A leucine on a helix of the target, surrounded by four binder side chains, marks the site studied here. The target is the Stage 0 sporulation protein A homolog from Desulfitobacteriaceae, and the binder is a nanobody. All structures and outcomes below are computed predictions about their interface, not measurements.

Target sequence: MLTAGLNISLCDDGALQRAYVKLIIQDYESRCGVRFNLYEFSSGEELLEKFNENPNLFDLFFLDHRMKKITGLEAASSIRQRNKACHIVFITASEEQEDFAAVSPLRVLNKPAQPAAIWDILDKVSAEKVSCSHSG

Starting nanobody: EVQLVESGGGLVQPGRSLTLSCAASGFISDGDLMGWYRQAPGKQRELVAAIRSSLTTLADSVKGRFTISRDNAKNSIYLQMNSLRPEDTALYYCARIEFTSEGLELYVWGQGTQVTVSS

Predicted complex (target, then binder):
């Protein structure tokens, strides 16, 4: 049984930074013939408000770290308190010296995110949603 | 160094169309993020449209009326503006956008082209 497309969170307080990642994801959708549900947030607070309504909604988070009130790491820590199965990807400045490993991220990418890296992540997460018992 | 020159602005009546052009003096590639911004009097500059490769995004206020396109042979991007409204009146800027490893946005701006929509 095929599941619906991935529910993906894009969280970065820079609107253009979010648009850049969104364009890369849309290119993937077009080329691979899939459709994702993209949710955009301009702050960690907005993200957590939506997450707390349904902690199992999102399959994959793309998180910026440096945001004004709640950092990406702080948001991810809150997410991990309630959901250990979702995938967290940080897209952060190259000089960040944070212990991202504490929240078990799938990947930590440096800005600017490379399209190939984002596509690899989408491949991996999409493959997990489709049962491997039917590939044969 | 890339320099950007906009053209195609003017005074038009509501409901009419205009095509803005942005010519680059240097090479621009499919991987470059390019966009159109506008600034109305007394307002902050806002993103209208962006393009990277063949994929585009538009501000909600212009969806269905504007399109952005790229012509690599002419080293140019375009903004097709249909069904123009008085609220589209603004100085329109072309931009090439780069992101630094520190997460900052670096812009190469054109000088802008004025679009005025009035009866």

Numbering is sequential along each chain, with no antibody scheme. That leucine is target Leu16, met by binder Leu33 in CDR1 and Ile97, Phe99 and Glu105 in CDR3. CDR2 lies against target Tyr20, Leu23 and Asp27.

## Step 1: G103I

Problem: The backbone of binder Gly103, in CDR3, hydrogen-bonds to target Gln17. Is the G103I variant a weaker or stronger partner?

Solution: Weaker, the prediction says, with no reliable pose. A side chain that branches next to the backbone may restrict the loop's shape.

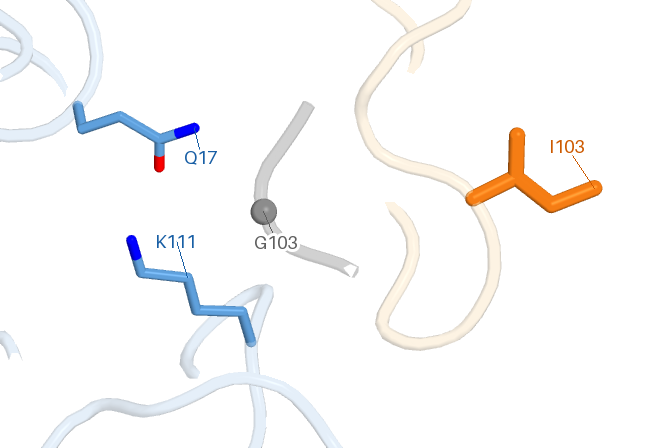
G103I laid onto the earlier pose near target Gln17 and Lys111, with the old residue gray, the new orange and the target's blue. In every panel, a dashed line is a polar contact in that particular model; the text counts only contacts that most of the models share.

## Step 2: I97W+Y107N

Problem: In CDR3, Ile97 rests on target Leu16, which binder Tyr107 only grazes. Does I97W+Y107N gain affinity?

Solution: No, predicted affinity falls. The variant cannot be placed with confidence, so no contacts explain the loss.

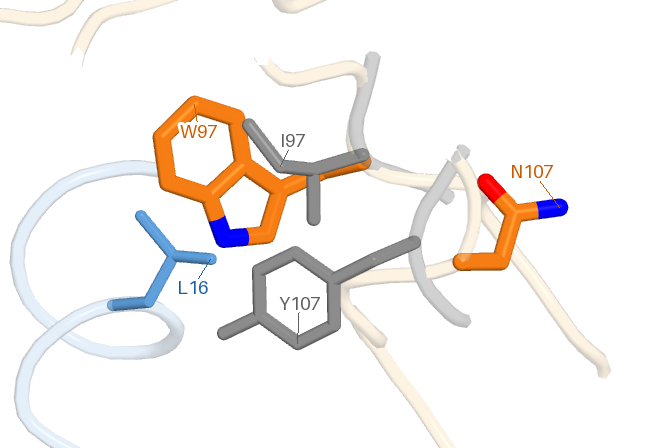
I97W+Y107N laid onto the earlier pose beside target Leu16.

## Step 3: I97S+G103Y

Problem: Binder Ile97 meets target Leu16, and binder Gly103 bonds to target Gln17. Would I97S+G103Y bind more weakly or more strongly than the start?

Solution: Probably neither; they are modelled as roughly equal, and the start is retained. Ser97 still meets target Leu16, while Tyr103 brushes target Lys111. The pose shifts, parting binder Phe99 from Leu16 and breaking a backbone hydrogen bond to target Ser94. That shift may accommodate the tyrosine.

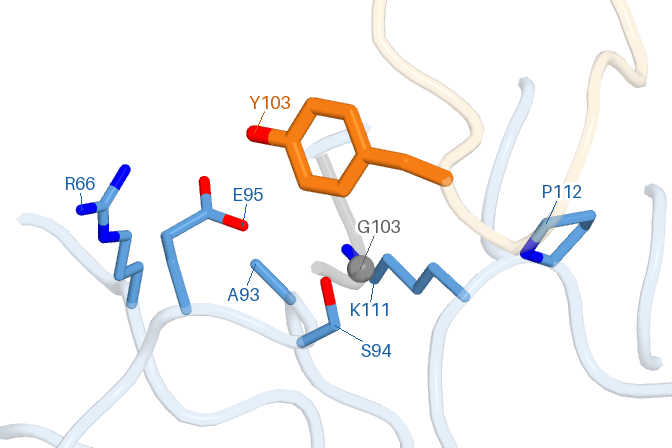
G103Y near target Ser94, Lys111 and Pro112, with the old binder laid onto the new pose.

## Step 4: L104F+E105D

Problem: In CDR3, Leu104 skims target Gln17 and Glu105 leans on target Leu16. If L104F+E105D were made, would binding suffer?

Solution: Yes, binding is expected to suffer, and no dependable pose emerges. Aspartate may be too short or phenylalanine too bulky.

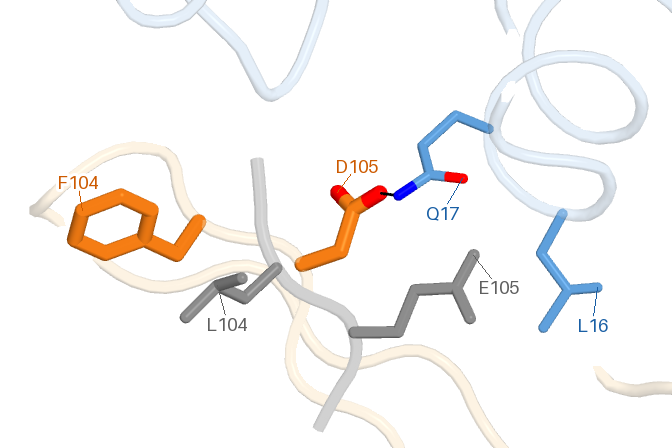
L104F+E105D with target Leu16 and Gln17.

## Step 5: F99R+G103A

Problem: Binder Phe99 sits among target Leu16, Gln17, Tyr20 and Pro112, and binder Gly103 bonds to Gln17. Is binding better after F99R+G103A, or not?

Solution: Not. It is predicted to be worse, with an uncertain pose. Arginine's charge plausibly fits this largely nonpolar patch poorly, though alanine may contribute.

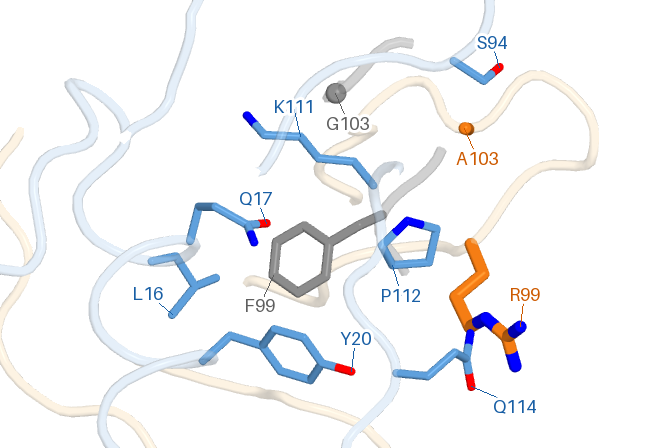
F99R+G103A with target Leu16, Gln17, Tyr20 and Pro112.

## Step 6: S53Y+T57S

Problem: In CDR2, Ser53 has no stable contact and Thr57 lies against target Leu23. Is the S53Y+T57S variant a weaker or stronger partner?

Solution: Far stronger in the prediction, making it the best design so far. Tyr53 just reaches target Asp27, and Ser57 stays on target Leu23. Binder Leu47 gains target Ala15, and binder Glu105 hydrogen-bonds to target Gln17, while binder Leu33, Arg52 and Phe99 lose some packing. The benefit may come from this wider resettling, and neither mutation can claim it alone.

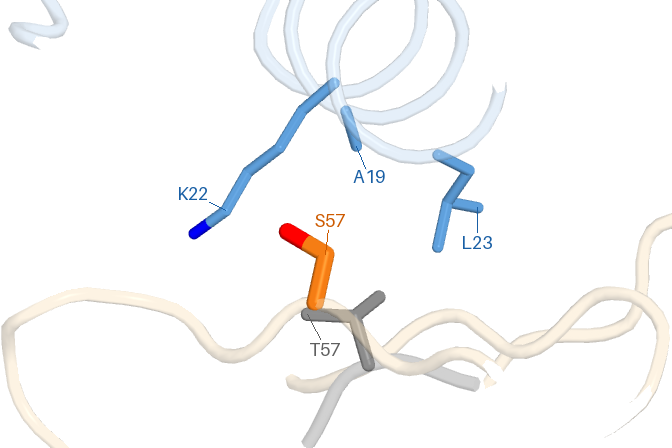
T57S with target Ala19, Lys22 and Leu23.

## Step 7: F99Y

Problem: Binder Phe99 now touches target Leu16, Tyr20 and Pro112. Is F99Y a gain-of-affinity substitution?

Solution: No, it greatly reduces computed affinity. Tyr99 keeps the latter two contacts but loses Leu16, and binder Glu105 loses its bond to target Gln17. The added hydroxyl probably displaces the ring, since burying a polar group is costly.

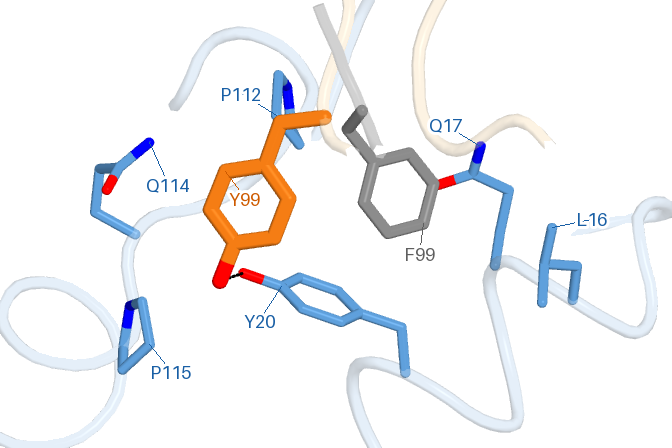
F99Y with target Leu16, Gln17, Tyr20 and Pro112.

## Step 8: L33M+L55S

Problem: Binder Leu33 only grazes target Leu16, Tyr20 and Leu23, while Leu55 in CDR2 rests on target Gln26 and Asp27. Would L33M+L55S bind more weakly or more strongly than the best design so far?

Solution: More strongly, as modelled, and both mutations carry forward. Met33 settles against target Leu16, Ala19, Tyr20 and Leu23. Ser55 touches target Leu23 and Gln26 and hydrogen-bonds to the Asp27 backbone. Flexible methionine may fill the nonpolar helix face while the smaller serine lets CDR2 approach.

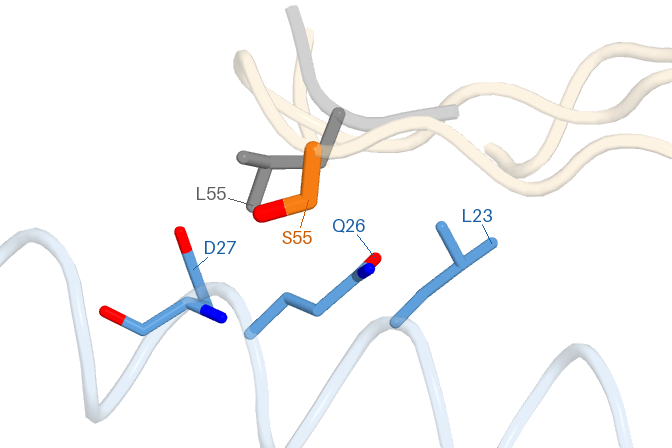
L55S with target Leu23, Gln26 and Asp27.

## Step 9: T56S+I97W

Problem: Thr56 in CDR2 brushes target Leu23 and Gln26, and binder Ile97 sits on target Leu16. If T56S+I97W were made, would binding suffer?

Solution: Yes, predicted binding suffers badly. Both new residues keep those contacts, and binder Leu104 gains Leu16, but binder Phe99 and Glu105 lose it, and Ser55 loses its hydrogen bond. Tryptophan may crowd its neighbours, consistent with step 2, although neither step isolates it.

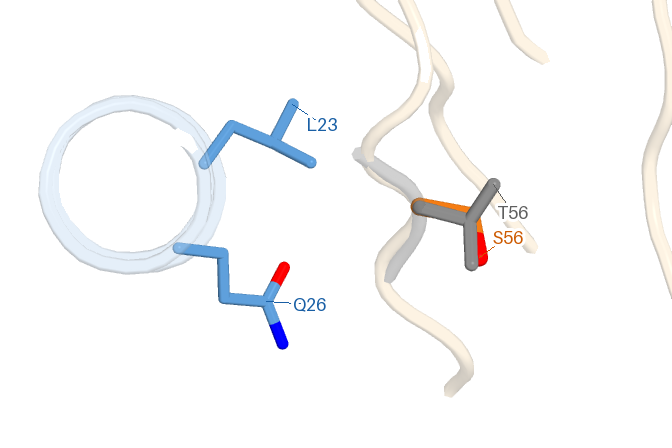
T56S with target Leu23 and Gln26.

## Step 10: F99L

Problem: Binder Phe99 spans target Leu16, Tyr20 and Pro112. Is binding better after F99L, or not?

Solution: Not. It is computed to be worse. Leu99 misses target Leu16, and the bond from binder Glu105 to target Gln17 disappears. Leucine is nonpolar but seemingly lacks the ring's reach.

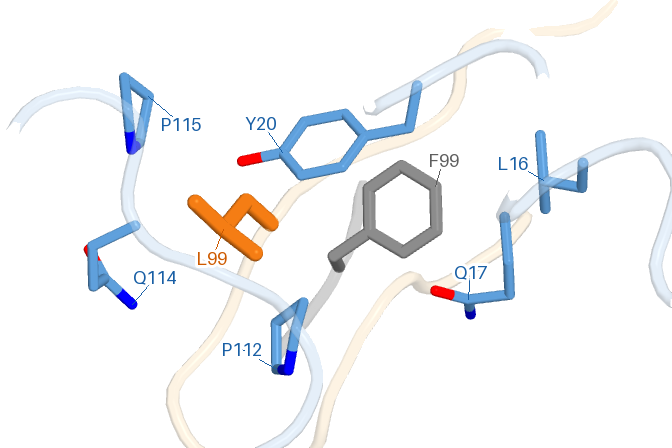
F99L with target Leu16, Gln17, Tyr20 and Pro112.

## Step 11: S55Y+F99M

Problem: Binder Ser55 contacts target Leu23, Gln26 and Asp27, while binder Phe99 bridges target Leu16, Tyr20 and Pro112. Is the S55Y+F99M variant a weaker or stronger partner?

Solution: Far weaker, by prediction. Tyr55 leaves target Leu23 but hydrogen-bonds to target Asp27 and Ser30, and Met99 loses target Leu16. The new bonds apparently cannot offset the lost packing, the bulk at position 55, or both.

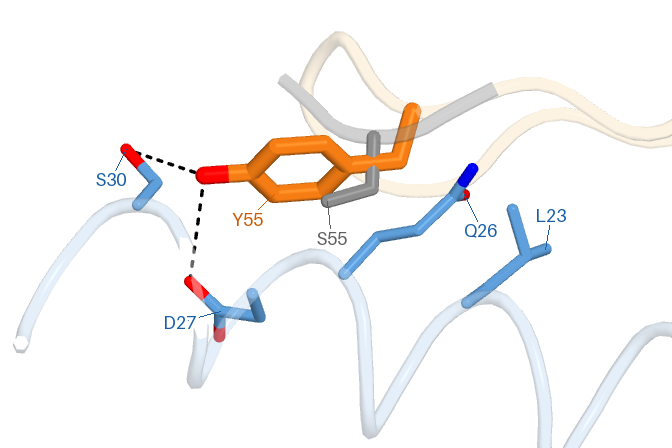
S55Y with target Leu23, Gln26, Asp27 and Ser30.

## Step 12: S55G

Problem: Binder Ser55 lies against target Leu23 and Gln26 and bonds to the Asp27 backbone. Is S55G a gain-of-affinity substitution?

Solution: Yes, predicted affinity improves, and the mutation is kept. Gly55 only skims target Leu23 and Gln26, the hydrogen bond goes, and binder Ser57 leaves Leu23. The contacts do not explain the gain; perhaps glycine relaxes the loop's backbone.

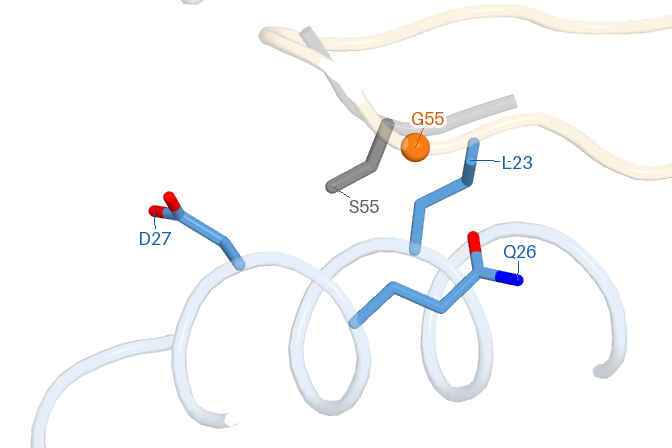
S55G with target Leu23, Gln26 and Asp27.

## Step 13: R52H+Y53F

Problem: In CDR2, Arg52 rests on target Leu23 and forms a salt bridge with target Asp27, which binder Tyr53 also touches. Would R52H+Y53F bind more weakly or more strongly?

Solution: Far more weakly, the modelling suggests. The pose shifts, His52 moves to target Tyr20, and Phe53 finds no lasting partner. Binder Thr56 loses a hydrogen bond to target Gln26, and binder Lys63 a salt bridge with target Glu40. Short, mostly neutral histidine probably cannot replace arginine, though tyrosine's hydroxyl may also matter.

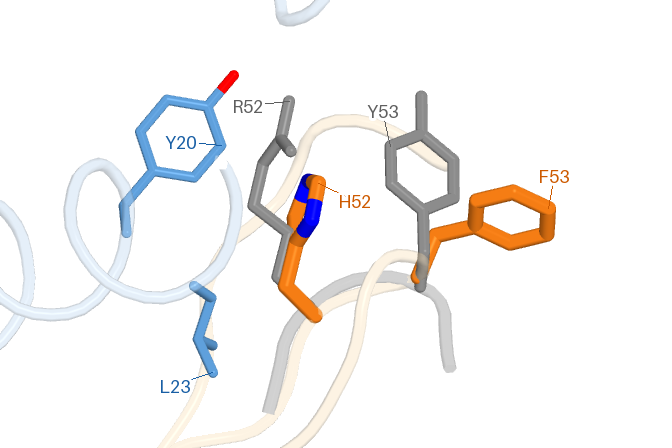
R52H+Y53F near target Tyr20 and Leu23, with the old binder laid onto the new pose.

## Step 14: T100V

Problem: Thr100 in CDR3 grazes target Pro112. If T100V were made, would binding suffer?

Solution: No, it is expected to hold about steady, and threonine stays. Val100 makes no consistent contact, suggesting a peripheral position.

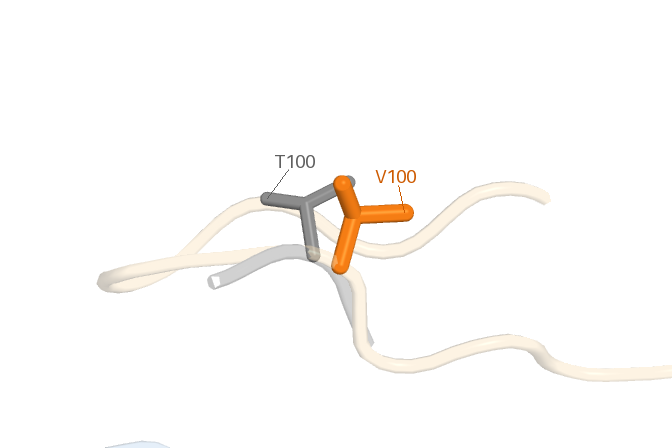
T100V, with no target residue near enough to draw.

## Step 15: G103M

Problem: Binder Gly103 now lightly touches target Lys111 and Pro112. Is binding better after G103M, or not?

Solution: Not better; predicted binding is about unchanged, and glycine stays. Met103 has no stable contact. Unlike isoleucine, it does not branch beside the backbone, which may explain the tolerance, although the surrounding design also differs from step 1.

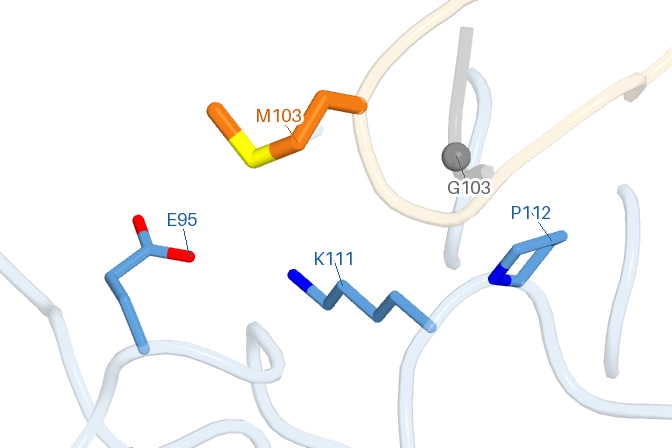
G103M with target Glu95, Lys111 and Pro112.

## What the predictions favor

The best design overall carries L33M+S53Y+L55G+T57S and is predicted to bind far better than the start, with a confidently modelled interface.

Final nanobody: EVQLVESGGGLVQPGRSLTLSCAASGFISDGDMMGWYRQAPGKQRELVAAIRYSGTSLADSVKGRFTISRDNAKNSIYLQMNSLRPEDTALYYCARIEFTSEGLELYVWGQGTQVTVSS

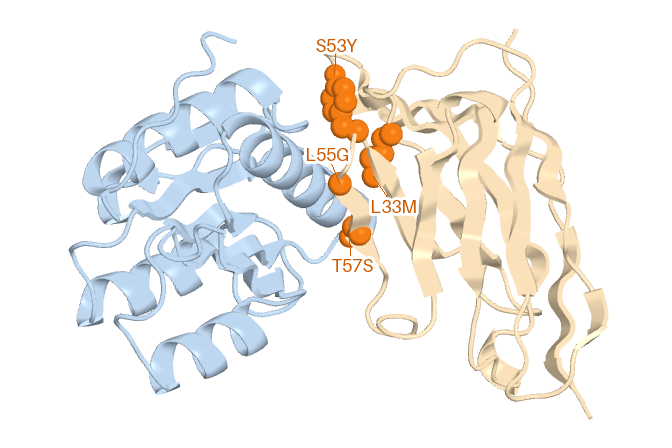
The final complex, with the target pale blue, the binder pale orange and side chains changed from the start as orange spheres.

The predictions favor nonpolar cover for target Leu16, Tyr20, Leu23 and Pro112. The clearest preference is phenylalanine at binder position 99, supported by flexible Met33 and moderately sized Ile97, with binder Leu47 and Glu105 also against Leu16.

At the polar end of the helix, they favor glycine at binder position 55, with Arg52 and Tyr53 meeting target Asp27, the Thr56 backbone bonding to target Gln26, and small Ser57 against target Lys22. Nearby, binder Lys63 pairs with target Glu40. The evidence for binder positions 33, 52, 53, 56, 57 and 97 comes only from paired mutations.

In the binder, they argue against replacing Phe99 or putting isoleucine at 103 and, less certainly, against tryptophan at 97, bulk at 55 and removing the positive charge at 52.